# Reading an antibody interface with a DUF1033 protein

A histidine sits on a strand running through our site, with two isoleucines just before it and a helix nearby. The site belongs to a DUF1033 family protein from Abyssicoccus albus, and our binder is an antibody Fv. Every structure and binding effect here is a computational prediction, not an experimental measurement.

Here is the target: MGYQICIIKSDFEGWFLFDDWKDYIIHSTEVISDMDRFIDIYQSLYTQYSKCRNQIKIGEYDILSMSNPKEVTYCESCEEDLQIYYSFIILKDNDVCNSPVNLSGII

And here is the starting antibody: VH: EVQLVESGGGLVQPGGSLRLSCAASGYTYKNVFDHWVRQAPGKGLEWVGYNNAGVRDENYNEKFKGRFTISSDKSKNTAYLQMNSLRAEDTAVYYCSRRINYFGLDYWGQGTLVTVSS VL: DIQMTQSPSSLSASVGDRVTITCRASQAIYSFLAWYQQKPGKAPKLLIYSASKLQTGVPSRFSGSGSGTDFTLTISSLQPEDFATYYCQEYFVRTFTFGQGTKVEIK

In silico complex, binder last:
């Protein structure tokens, strides 16, 4: 009974939650049952991933998305560069859910 | 059954280059992290780096940046370690390891020996 | 960069003994800690992930504890097949640093 934090790296903001979004997970926590631990871990991961990414937004399901305009990936089928995003997605019982805490107070 | 097999080790002179291969079999996953870990004779494990070509994410131990590069060929289910400007202290057994989940290095090859010596 | 320091560097013990190995991280890594066993001439084997979770197929005499910076691997009753070198490893964000190893010798 607790929450996980999944981090994805993709060419879309994480709140779009495309059917294959789990294929883009680059990091994930174990289940975190203690809310003080959840806050500490979220803040620490946020600090690490936001060092080089100053475009930060929160969308649906309290999903945090970060980007740096210089971080792009070439899309051959589109024949253009696409923006890279790092997104934090919170799970409860393997389902995407809103944050158990107010993220604006801890990021 | 998941298997990783390294190849390409051998004797090389200082200043030389060598490419190691890690052929995987027994599974295919979209999201895999190909790691390399080395071990000098009688010494401990040293992480070299990883590459995940699917999400274009890679990182290296600072000690090897600029000399070592990890890549993969999805069509051959094979990862590579390119080593340049080799020195005697690079003599080691080189292991490939695949991380499929996010909790440690759970699949390992048998290792391939690289000897850097005149 | 995160440094991982193991203690002791080596130890000798008898079959049946309780063996304890410690690992310290130079900064908080929460529970992003793995333990590996390596026998001579063999590749390492993952024993424990997330500081305390046993990998499938690992005997229950192995246990891990700790969070933050201080971690312990315990073998409750040492068996002849446990003669090996043990490594801790952090996987907090994007680095995967090993400790220097602890060699366990059976008397």
């Amino acid at each position: 009974m607790g929450y996980q934090i999944c981090i994805i790296k993709s060419d879309f903001e994480g709140w779009f939650l495309f059917d294959d979004w789990k294929d883009y997970i680059i990091h994930s926590t174990e289940v975190i049952s203690d809310m003080d631990r959840f806050i500490d871990i979220y803040q620490s991961l946020y600090t690490q991933y936001s060092k080089c990414r100053n475009q930060i937004k929160i969308g649906e399901y309290d999903i945090l998305s970060m980007s740096n305009p210089k971080e792009v990936t070439y899309c051959e089928s589109c024949e253009e560069d696409l923006q890279i995003y790092y997104s934090f997605i919170i799970l409860k019982d393997n389902d995407v859910c809103n944050s158990p805490v107010n993220l604006s107070g801890i990021i | 059954e998941v298997q990783l097999v390294e190849s390409g080790g051998g004797l090389v002179q200082p200043g030389g280059s060598l490419r190691l291969s890690c052929a995987a079999s027994g599974y295919t996953y979209k999201n895999v992290f190909d790691h390399w870990v080395r071990q000098a004779p009688g010494k401990g494990l040293e992480w070299v780096g990883y590459n995940n070509a699917g999400v274009r994410d890679e990182n290296y131990n600072e000690k090897f940046k600029g000399r070592f590069t990890i890549s993969s060929d999805k069509s051959k289910n094979t990862a590579y370690l390119q080593m340049n400007s080799l020195r005697a202290e690079d003599t080691a057994v080189y292991y490939c390891s695949r991380r499929i989940n996010y909790f440690g290095l759970d699949y390992w090859g048998q290792g391939t020996l690289v000897t850097v010596s005149s | 960069d995160i440094q991982m320091t193991q203690s002791p560097s080596s130890l000798s013990a008898s079959v049946g003994d309780r063996v304890t190995i410690t690992c310290r991280a130079s900064q908080a890594i929460y529970s992003f800690l793995a333990w590996y066993q390596q026998k001579p001439g063999k590749a390492p084997k993952l024993l424990i992930y997330s500081a305390s979770k046993l990998q499938t197929g690992v005997p229950s005499r192995f246990s891990g504890s700790g969070s933050g910076t201080d971690f312990t691997l315990t073998i409750s009753s040492l068996q002849p097949e446990d003669f090996a070198t043990y490594y801790c490893q952090e996987y907090f964000v994007r680095t995967f640093t090993f400790g220097q190893g602890t060699k366990v010798e059976i008397k």

Numbering runs sequentially along each chain, without an antibody numbering scheme. Antibody residues are labelled heavy or light, and all others belong to the target.

At the outset, the heavy chain covers much of target Asp23 to Glu30 and reaches Lys9, Thr73 and Tyr74. The light chain meets our histidine, His27, and the helix from Asp40 to Tyr49. Each design is built on the best so far, the current lead, and compared with it.

## 1. Heavy Arg56→Val + heavy Phe103→Leu + light Tyr91→Lys

Predicted binding is sharply reduced. In the current lead, heavy Arg56 in CDR-H2 hydrogen-bonds to target Thr73 and the Tyr74 backbone, which a valine side chain cannot do. Heavy Phe103 in CDR-H3 lies against Thr29 and Glu30. The variant has no reliable placement, so we cannot divide the blame.

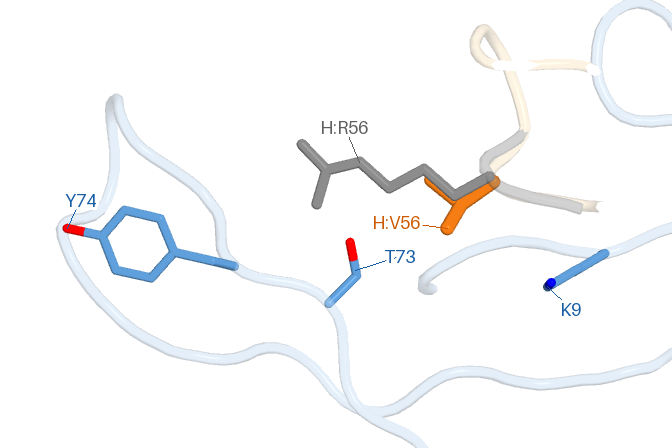
Heavy Arg56→Val is overlaid on the earlier pose, with the old side chain gray, the new one orange, and target Lys9, Thr73 and Tyr74 blue. Dashes in these pictures mark polar contacts in a single prediction; the text counts only contacts that most of the models share.

## 2. Light Tyr49→Leu + light Ser50→Gly + light Tyr91→Pro

This set is computed to be highly unfavorable. The old contacts hardly explain it: light Tyr49, in the framework, has no lasting partner, while light Ser50 and Tyr91 only graze target Glu30 and His27. The new pose is uncertain, and glycine and proline may disturb the loops.

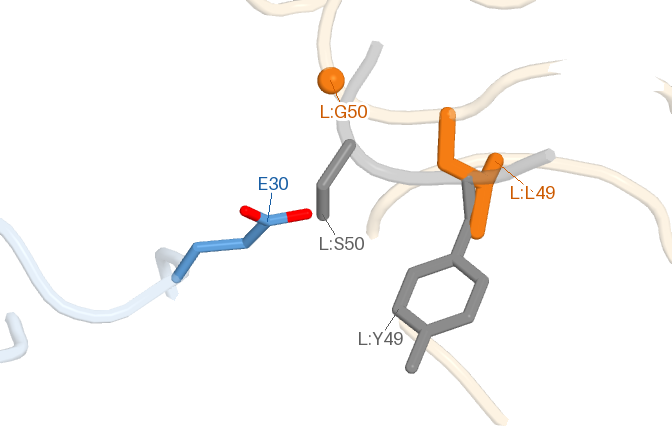
Light Ser50→Gly + light Tyr49→Leu are shown with target Glu30.

## 3. Heavy Asp57→Lys + heavy Phe103→Asp + light Phe32→Arg

These mutations are predicted to be very harmful. No dependable pose emerges, but repulsion is plausible. Lysine replaces the salt-bridge partner of target Lys9, and aspartate replaces a ring beside Glu30. Light Phe32 in CDR-L1 also gives up the ring covering target His27 and Thr29.

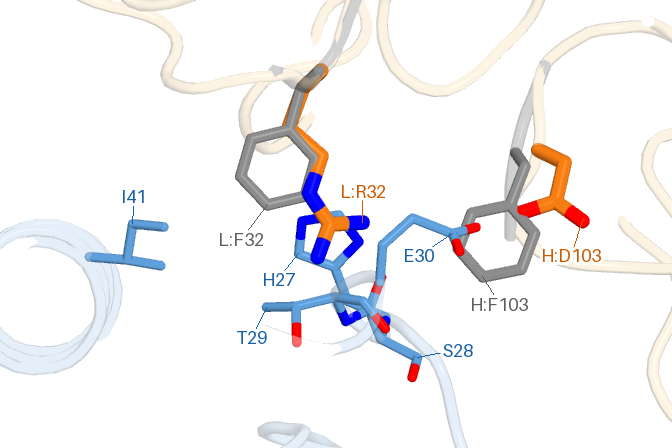
Light Phe32→Arg + heavy Phe103→Asp are overlaid on the earlier pose near target His27, Thr29 and Glu30.

## 4. Heavy Val55→Thr + heavy Arg56→Lys + heavy Phe103→Tyr

Predicted binding falls steeply, although each mutation is conservative. Hydroxyls arrive where heavy Val55 meets target Tyr24 and Ile26, and where heavy Phe103 meets Thr29 and Glu30. Lysine may also miss arginine's hydrogen bonds. With the pose unresolved, these remain possibilities.

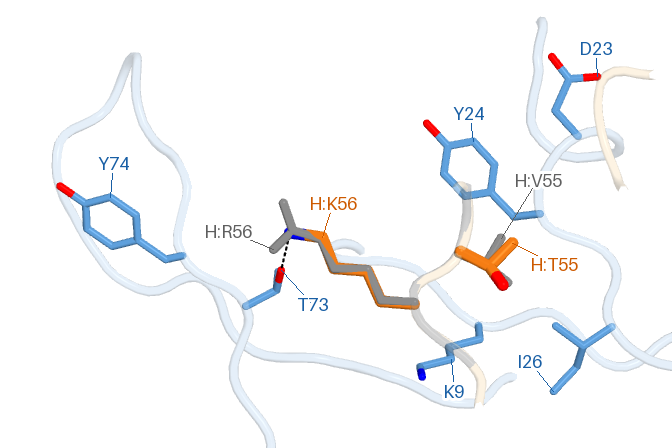
Heavy Val55→Thr + heavy Arg56→Lys appear with target Tyr24, Ile26, Thr73 and Tyr74.

## 5. Heavy Tyr102→Asp + light Tyr30→Asn + light Phe32→Ile + light Phe92→Leu

The combination is computed to be strongly unfavorable. In the current lead, heavy Tyr102 covers target Ile25, Ile26 and Ser28, while the three light-chain rings span strand and helix. Removing so much aromatic surface may be why the model cannot settle on a complex.

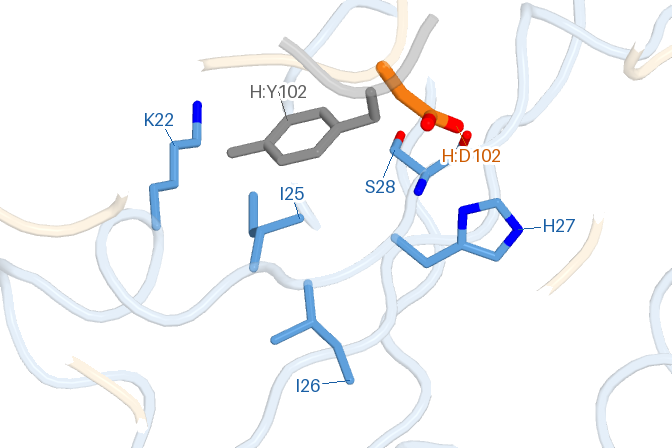
Heavy Tyr102→Asp is laid onto the earlier pose beside target Ile25, Ile26 and Ser28.

## 6. Light Tyr30→Asn + light Phe32→Leu + light Tyr49→Asp

Again, predicted binding is greatly reduced. Light Tyr30 normally rests on target Asp40, Ile41 and Ser44, and light Phe32 on His27 and Thr29. Smaller side chains probably fill this space poorly, though we have no trustworthy pose to check.

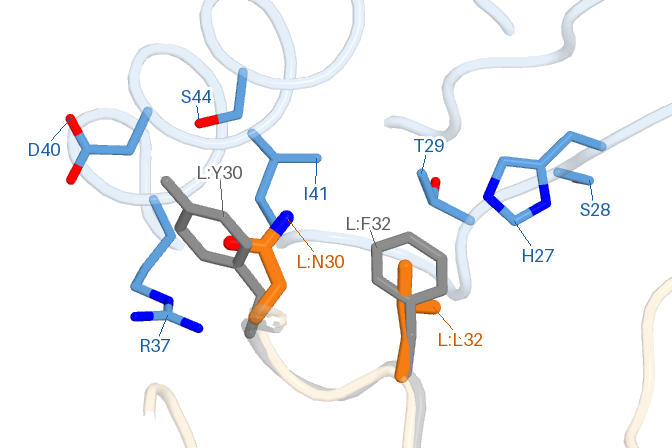
Light Tyr30→Asn + light Phe32→Leu are overlaid on the earlier pose with target His27, Thr29, Asp40, Ile41 and Ser44.

## 7. Heavy Asn31→Asp + heavy Tyr102→Arg + light Tyr30→Phe + light Tyr91→His

Together these are predicted to be severely harmful. Heavy Asn31 in CDR-H1 hydrogen-bonds to the backbone of target Asp23 and Ile25, and aspartate lacks its donor group. Light Tyr30 loses the hydroxyl that bonds to Ser44, and arginine brings charge toward the isoleucines. Any could matter, since the new arrangement is uncertain.

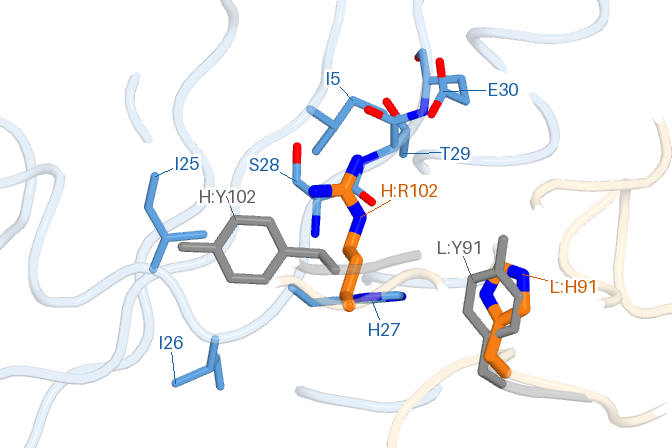
Heavy Tyr102→Arg + light Tyr91→His are laid onto the earlier pose along target Ile25 to Glu30.

## 8. Heavy Asp57→Phe + heavy Tyr102→Ser + light Lys53→Ser

Predicted binding drops heavily, so the starting antibody remains the current lead. The mutations remove the charge pairing with target Lys9 and the ring over Ile25 and Ile26, while light Lys53 only brushes Glu30 to begin with. Without a credible pose, their effects stay entangled.

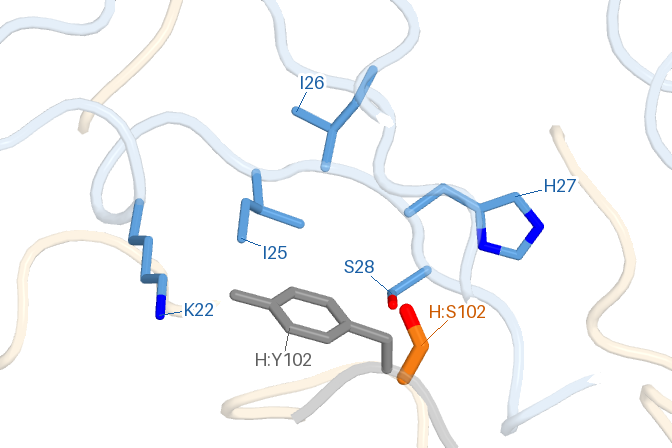
Heavy Tyr102→Ser is overlaid on the earlier pose near target Ile25 to Ser28.

## 9. Light Ser31→Glu + light Tyr91→Arg + light Phe92→Tyr

Predicted binding is greatly improved, and this becomes the current lead. Light Glu31 turns a glancing contact with target Arg37 into a salt bridge. In CDR-L3, light Arg91 hydrogen-bonds to His27, which the tyrosine only grazes.

Light Tyr92 keeps the backbone hydrogen bond to His27 and shifts its packing from Leu45 to Gln48. It also bonds to Ser44, as light Tyr30 stops doing so. All three mutations gain polar partners, so none takes sole credit.

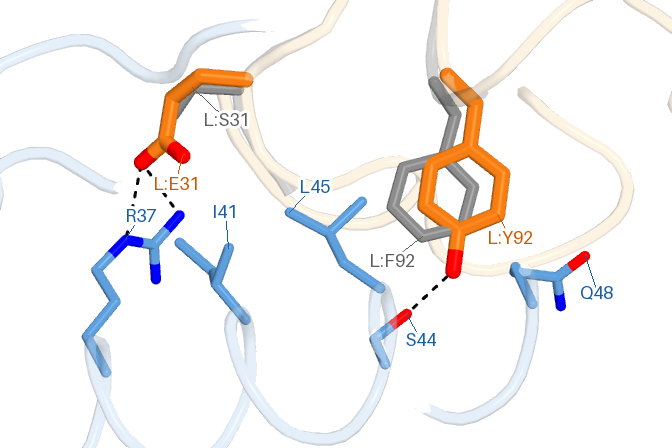
Light Phe92→Tyr + light Ser31→Glu are shown with target Arg37, Ser44, Leu45 and Gln48.

## 10. Heavy Asn101→Ser + light Arg91→His + light Arg94→Glu

This design is computed to be favorable, and all three mutations carry forward. The contacts do not tell us why. Heavy position 101 has no stable partner before or after, light His91 gives up the hydrogen bond to target His27, and light position 94 loses a faint contact with Tyr49.

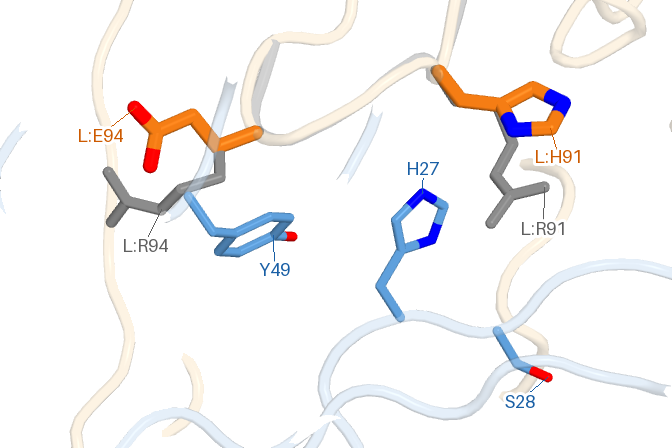
Light Arg91→His + light Arg94→Glu appear with target His27, Ser28 and Tyr49.

## 11. Heavy Asp57→Phe + light Ile29→Val + light His91→Arg

Here predicted binding is much reduced. Heavy Phe57 still touches target Lys9 but cannot form the salt bridge, and neighbouring heavy Arg56 loses its bond to Thr73. The light-chain positions make little or no contact either way, which points tentatively to the missing aspartate.

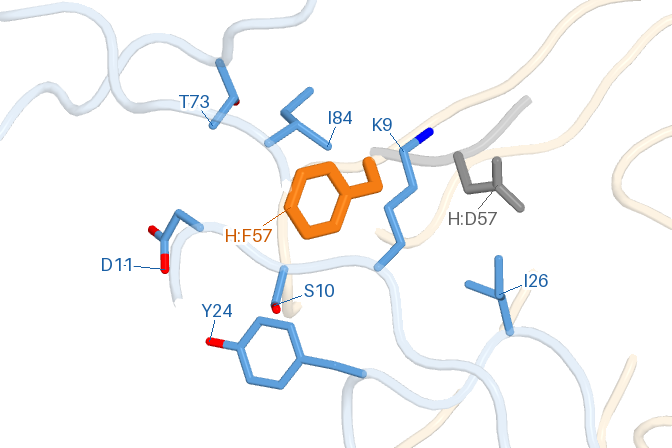
Heavy Asp57→Phe is shown with target Lys9, Ile26 and Thr73.

## 12. Heavy Asp57→Phe + heavy Asp106→Glu + light His91→Arg

The computed effect is strongly unfavorable. Light Arg91 bonds to target His27 and heavy Arg56 gains a salt bridge to Asp11, while heavy Glu106 finds no steady partner. Apparently the losses weigh more: the salt bridges to Lys9 and Asp23 go, as does the bond to the Tyr74 backbone.

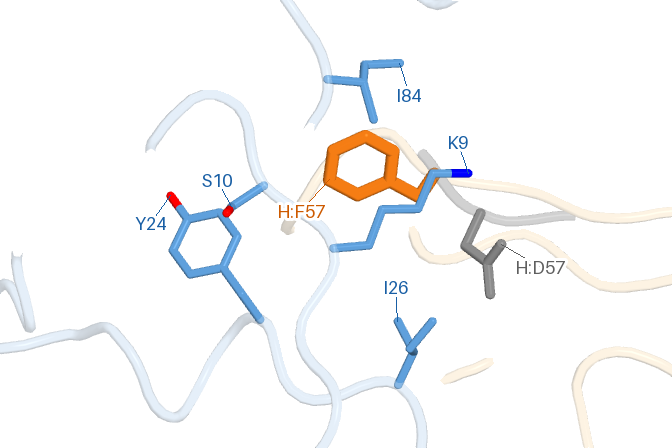
Heavy Asp57→Phe appears among target Lys9, Tyr24 and Ile26.

## 13. Heavy Asp57→Phe + light Gln55→His + light His91→Arg

This too is predicted to be very harmful. Heavy Phe57 retains packing against target Lys9 and Ile26, light Arg91 bonds to His27, and light position 55 stays uninvolved. Yet the Lys9 salt bridge and Tyr74 backbone bond are gone. The recurring pattern suggests that packing cannot replace the aspartate's charge.

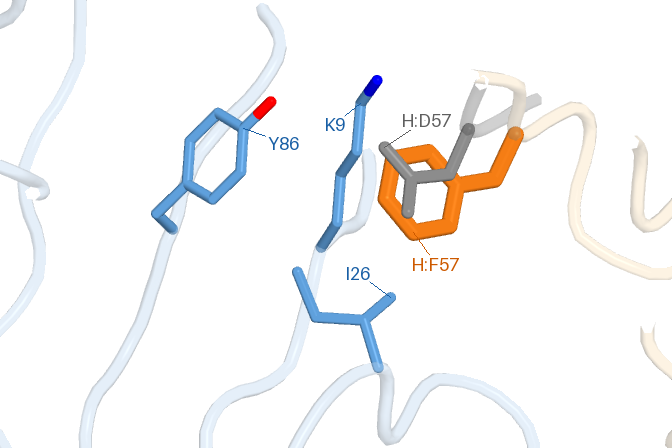
Heavy Asp57→Phe is drawn with target Lys9, Ile26 and Tyr86.

## 14. Heavy Asn31→Tyr + heavy Tyr102→Leu + light Lys53→Leu

We see a large reduction in predicted binding. Heavy Tyr31 touches target Asp23 but lacks asparagine's bonds to the backbone. Heavy Leu102 holds Ile25 while releasing Ile26 and Ser28, and light Leu53 only skims Glu30, where lysine packs in the current lead. The pose also shifts, perhaps because several anchors loosen together.

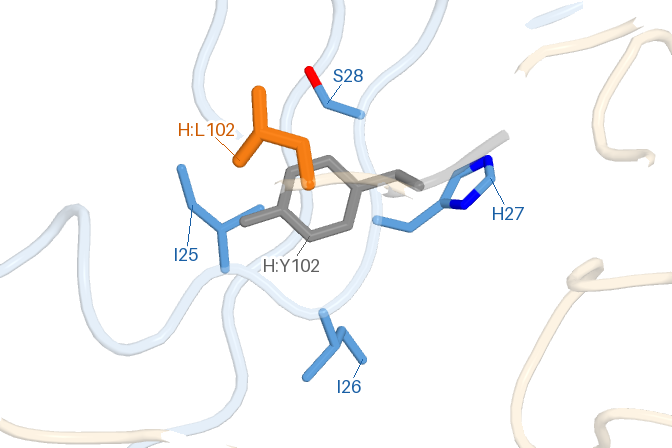
Heavy Tyr102→Leu is shown beside target Ile25 to Ser28.

## 15. Heavy Asn31→Tyr + heavy Val55→Ile + heavy Phe103→Lys + light Val93→Asn

These four are computed to be highly unfavorable. The amide of heavy Asn31 disappears again. Polar side chains also replace heavy Phe103, over target Ser28 to Glu30, and light Val93, against Gln48 and Tyr49. Lost packing may contribute, but the variant cannot be placed reliably.

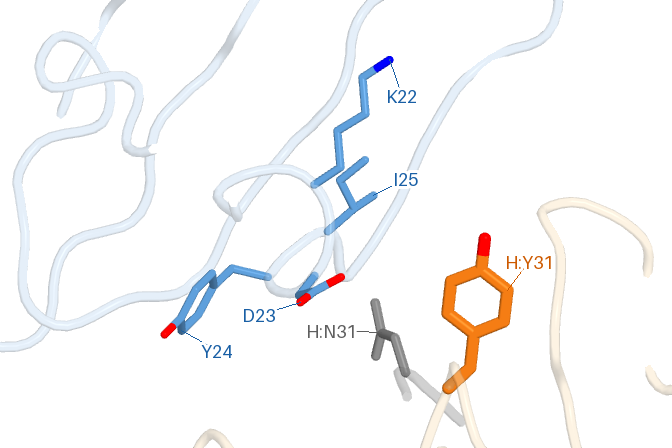
Heavy Asn31→Tyr is laid onto the earlier pose near target Lys22 to Ile25.

## 16. Heavy Tyr102→Phe + heavy Phe103→Tyr + light Tyr92→Gln

Predicted binding is reduced by a wide margin. Both heavy-chain rings lose target Ser28, and heavy Tyr103 also loses Thr29. Light Gln92 hydrogen-bonds to Ser44 and Gln48, but its backbone no longer bonds to His27. A looser hold on the central strand is a reasonable inference.

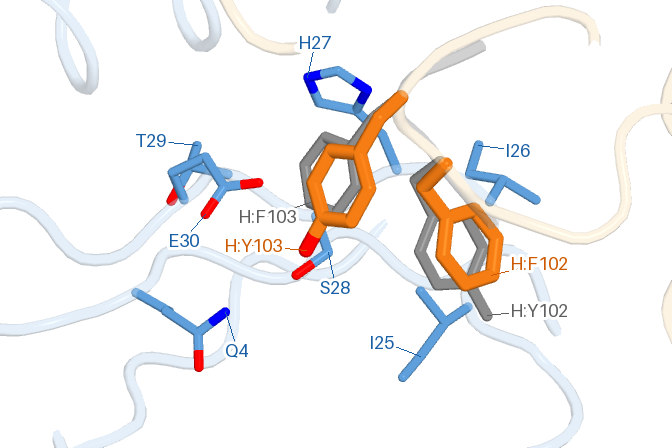
Heavy Tyr102→Phe + heavy Phe103→Tyr appear along target Ile25 to Glu30.

## 17. Heavy Gly54→Phe + heavy Tyr102→Ser + heavy Asp106→Glu + light His91→Arg

This set is predicted to be helpful, and all four mutations enter the current lead. Heavy Phe54 lays a ring against target Asp23 and Tyr24, where glycine has no stable contact, and heavy Val55 regains Ile26. Heavy Ser102 trades isoleucine packing for contact with His27 and hydrogen bonds to Ser28's side chain and backbone. Light Arg91 bonds to and rests against His27, while heavy Glu106 has no lasting contact.

Heavy Ser102, heavy Glu106 and light Arg91 all occur in unfavorable designs too, but there they accompany heavy Asp57→Phe. Context seems to matter, and no single mutation is isolated here.

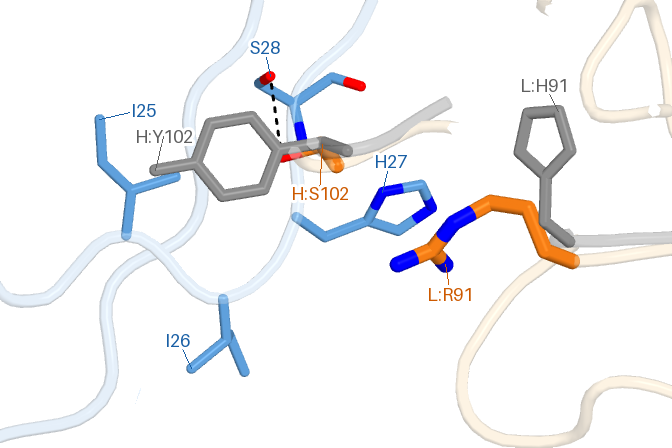
Heavy Tyr102→Ser + light His91→Arg are shown with target Ile25, Ile26, His27 and Ser28.

## 18. Heavy Asn31→Met + heavy Phe33→Val + light Phe32→Thr

Predicted binding falls sharply, and the current lead stands. Methionine cannot reproduce asparagine's hydrogen bonds. Heavy Phe33 covers target Ile26, and light Phe32 spans His27, Thr29, Ile41 and Leu45. Their smaller replacements probably leave gaps, although the pose is too uncertain to show them.

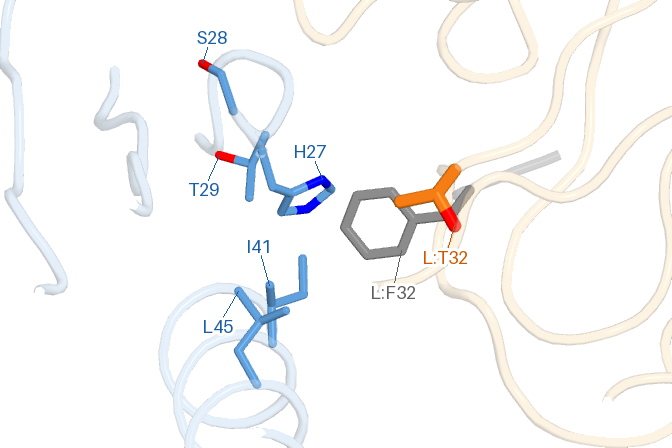
Light Phe32→Thr is drawn with target His27, Thr29, Ile41 and Leu45.

## What this target wants

Design 17 is the best overall, with predicted binding greatly improved over the start and a confidently modelled interface. It carries heavy Gly54→Phe + Asn101→Ser + Tyr102→Ser + Asp106→Glu, and light Ser31→Glu + Tyr91→Arg + Phe92→Tyr + Arg94→Glu.

Here is its sequence: VH: EVQLVESGGGLVQPGGSLRLSCAASGYTYKNVFDHWVRQAPGKGLEWVGYNNAFVRDENYNEKFKGRFTISSDKSKNTAYLQMNSLRAEDTAVYYCSRRISSFGLEYWGQGTLVTVSS VL: DIQMTQSPSSLSASVGDRVTITCRASQAIYEFLAWYQQKPGKAPKLLIYSASKLQTGVPSRFSGSGSGTDFTLTISSLQPEDFATYYCQERYVETFTFGQGTKVEIK

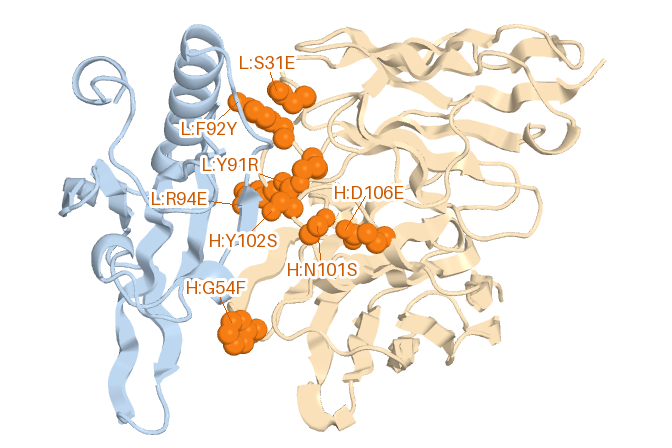
The final complex shows the target in pale blue and the antibody in pale orange, with side chains that differ from the start as orange spheres.

Because the mutations come in groups, preferences at single positions are inferences. Along the central strand, the predictions favor hydrogen bonds surrounded by rings. Light Arg91 and the light Tyr92 backbone engage target His27, and heavy Ser102 engages Ser28. Phenylalanines at heavy 33, heavy 103 and light 32 supply the packing.

To one side, they favor an amide at heavy 31 for the target backbone, hydrophobic side chains at heavy 54 and 55 around Tyr24, and arginine at heavy 56 for Thr73 and Tyr74. On the helix carrying Ser44, they favor tyrosines at light 30 and 92 and valine at light 93. Opposite charges complete the interface: heavy Asp57 with target Lys9, heavy Lys30 with target Asp23, and light Glu31 with target Arg37.

The predictions argue against removing the acid at heavy 57, replacing the amide at heavy 31, or stripping several rings at once. Even when a mutation adds a contact, they favor keeping those anchors in place.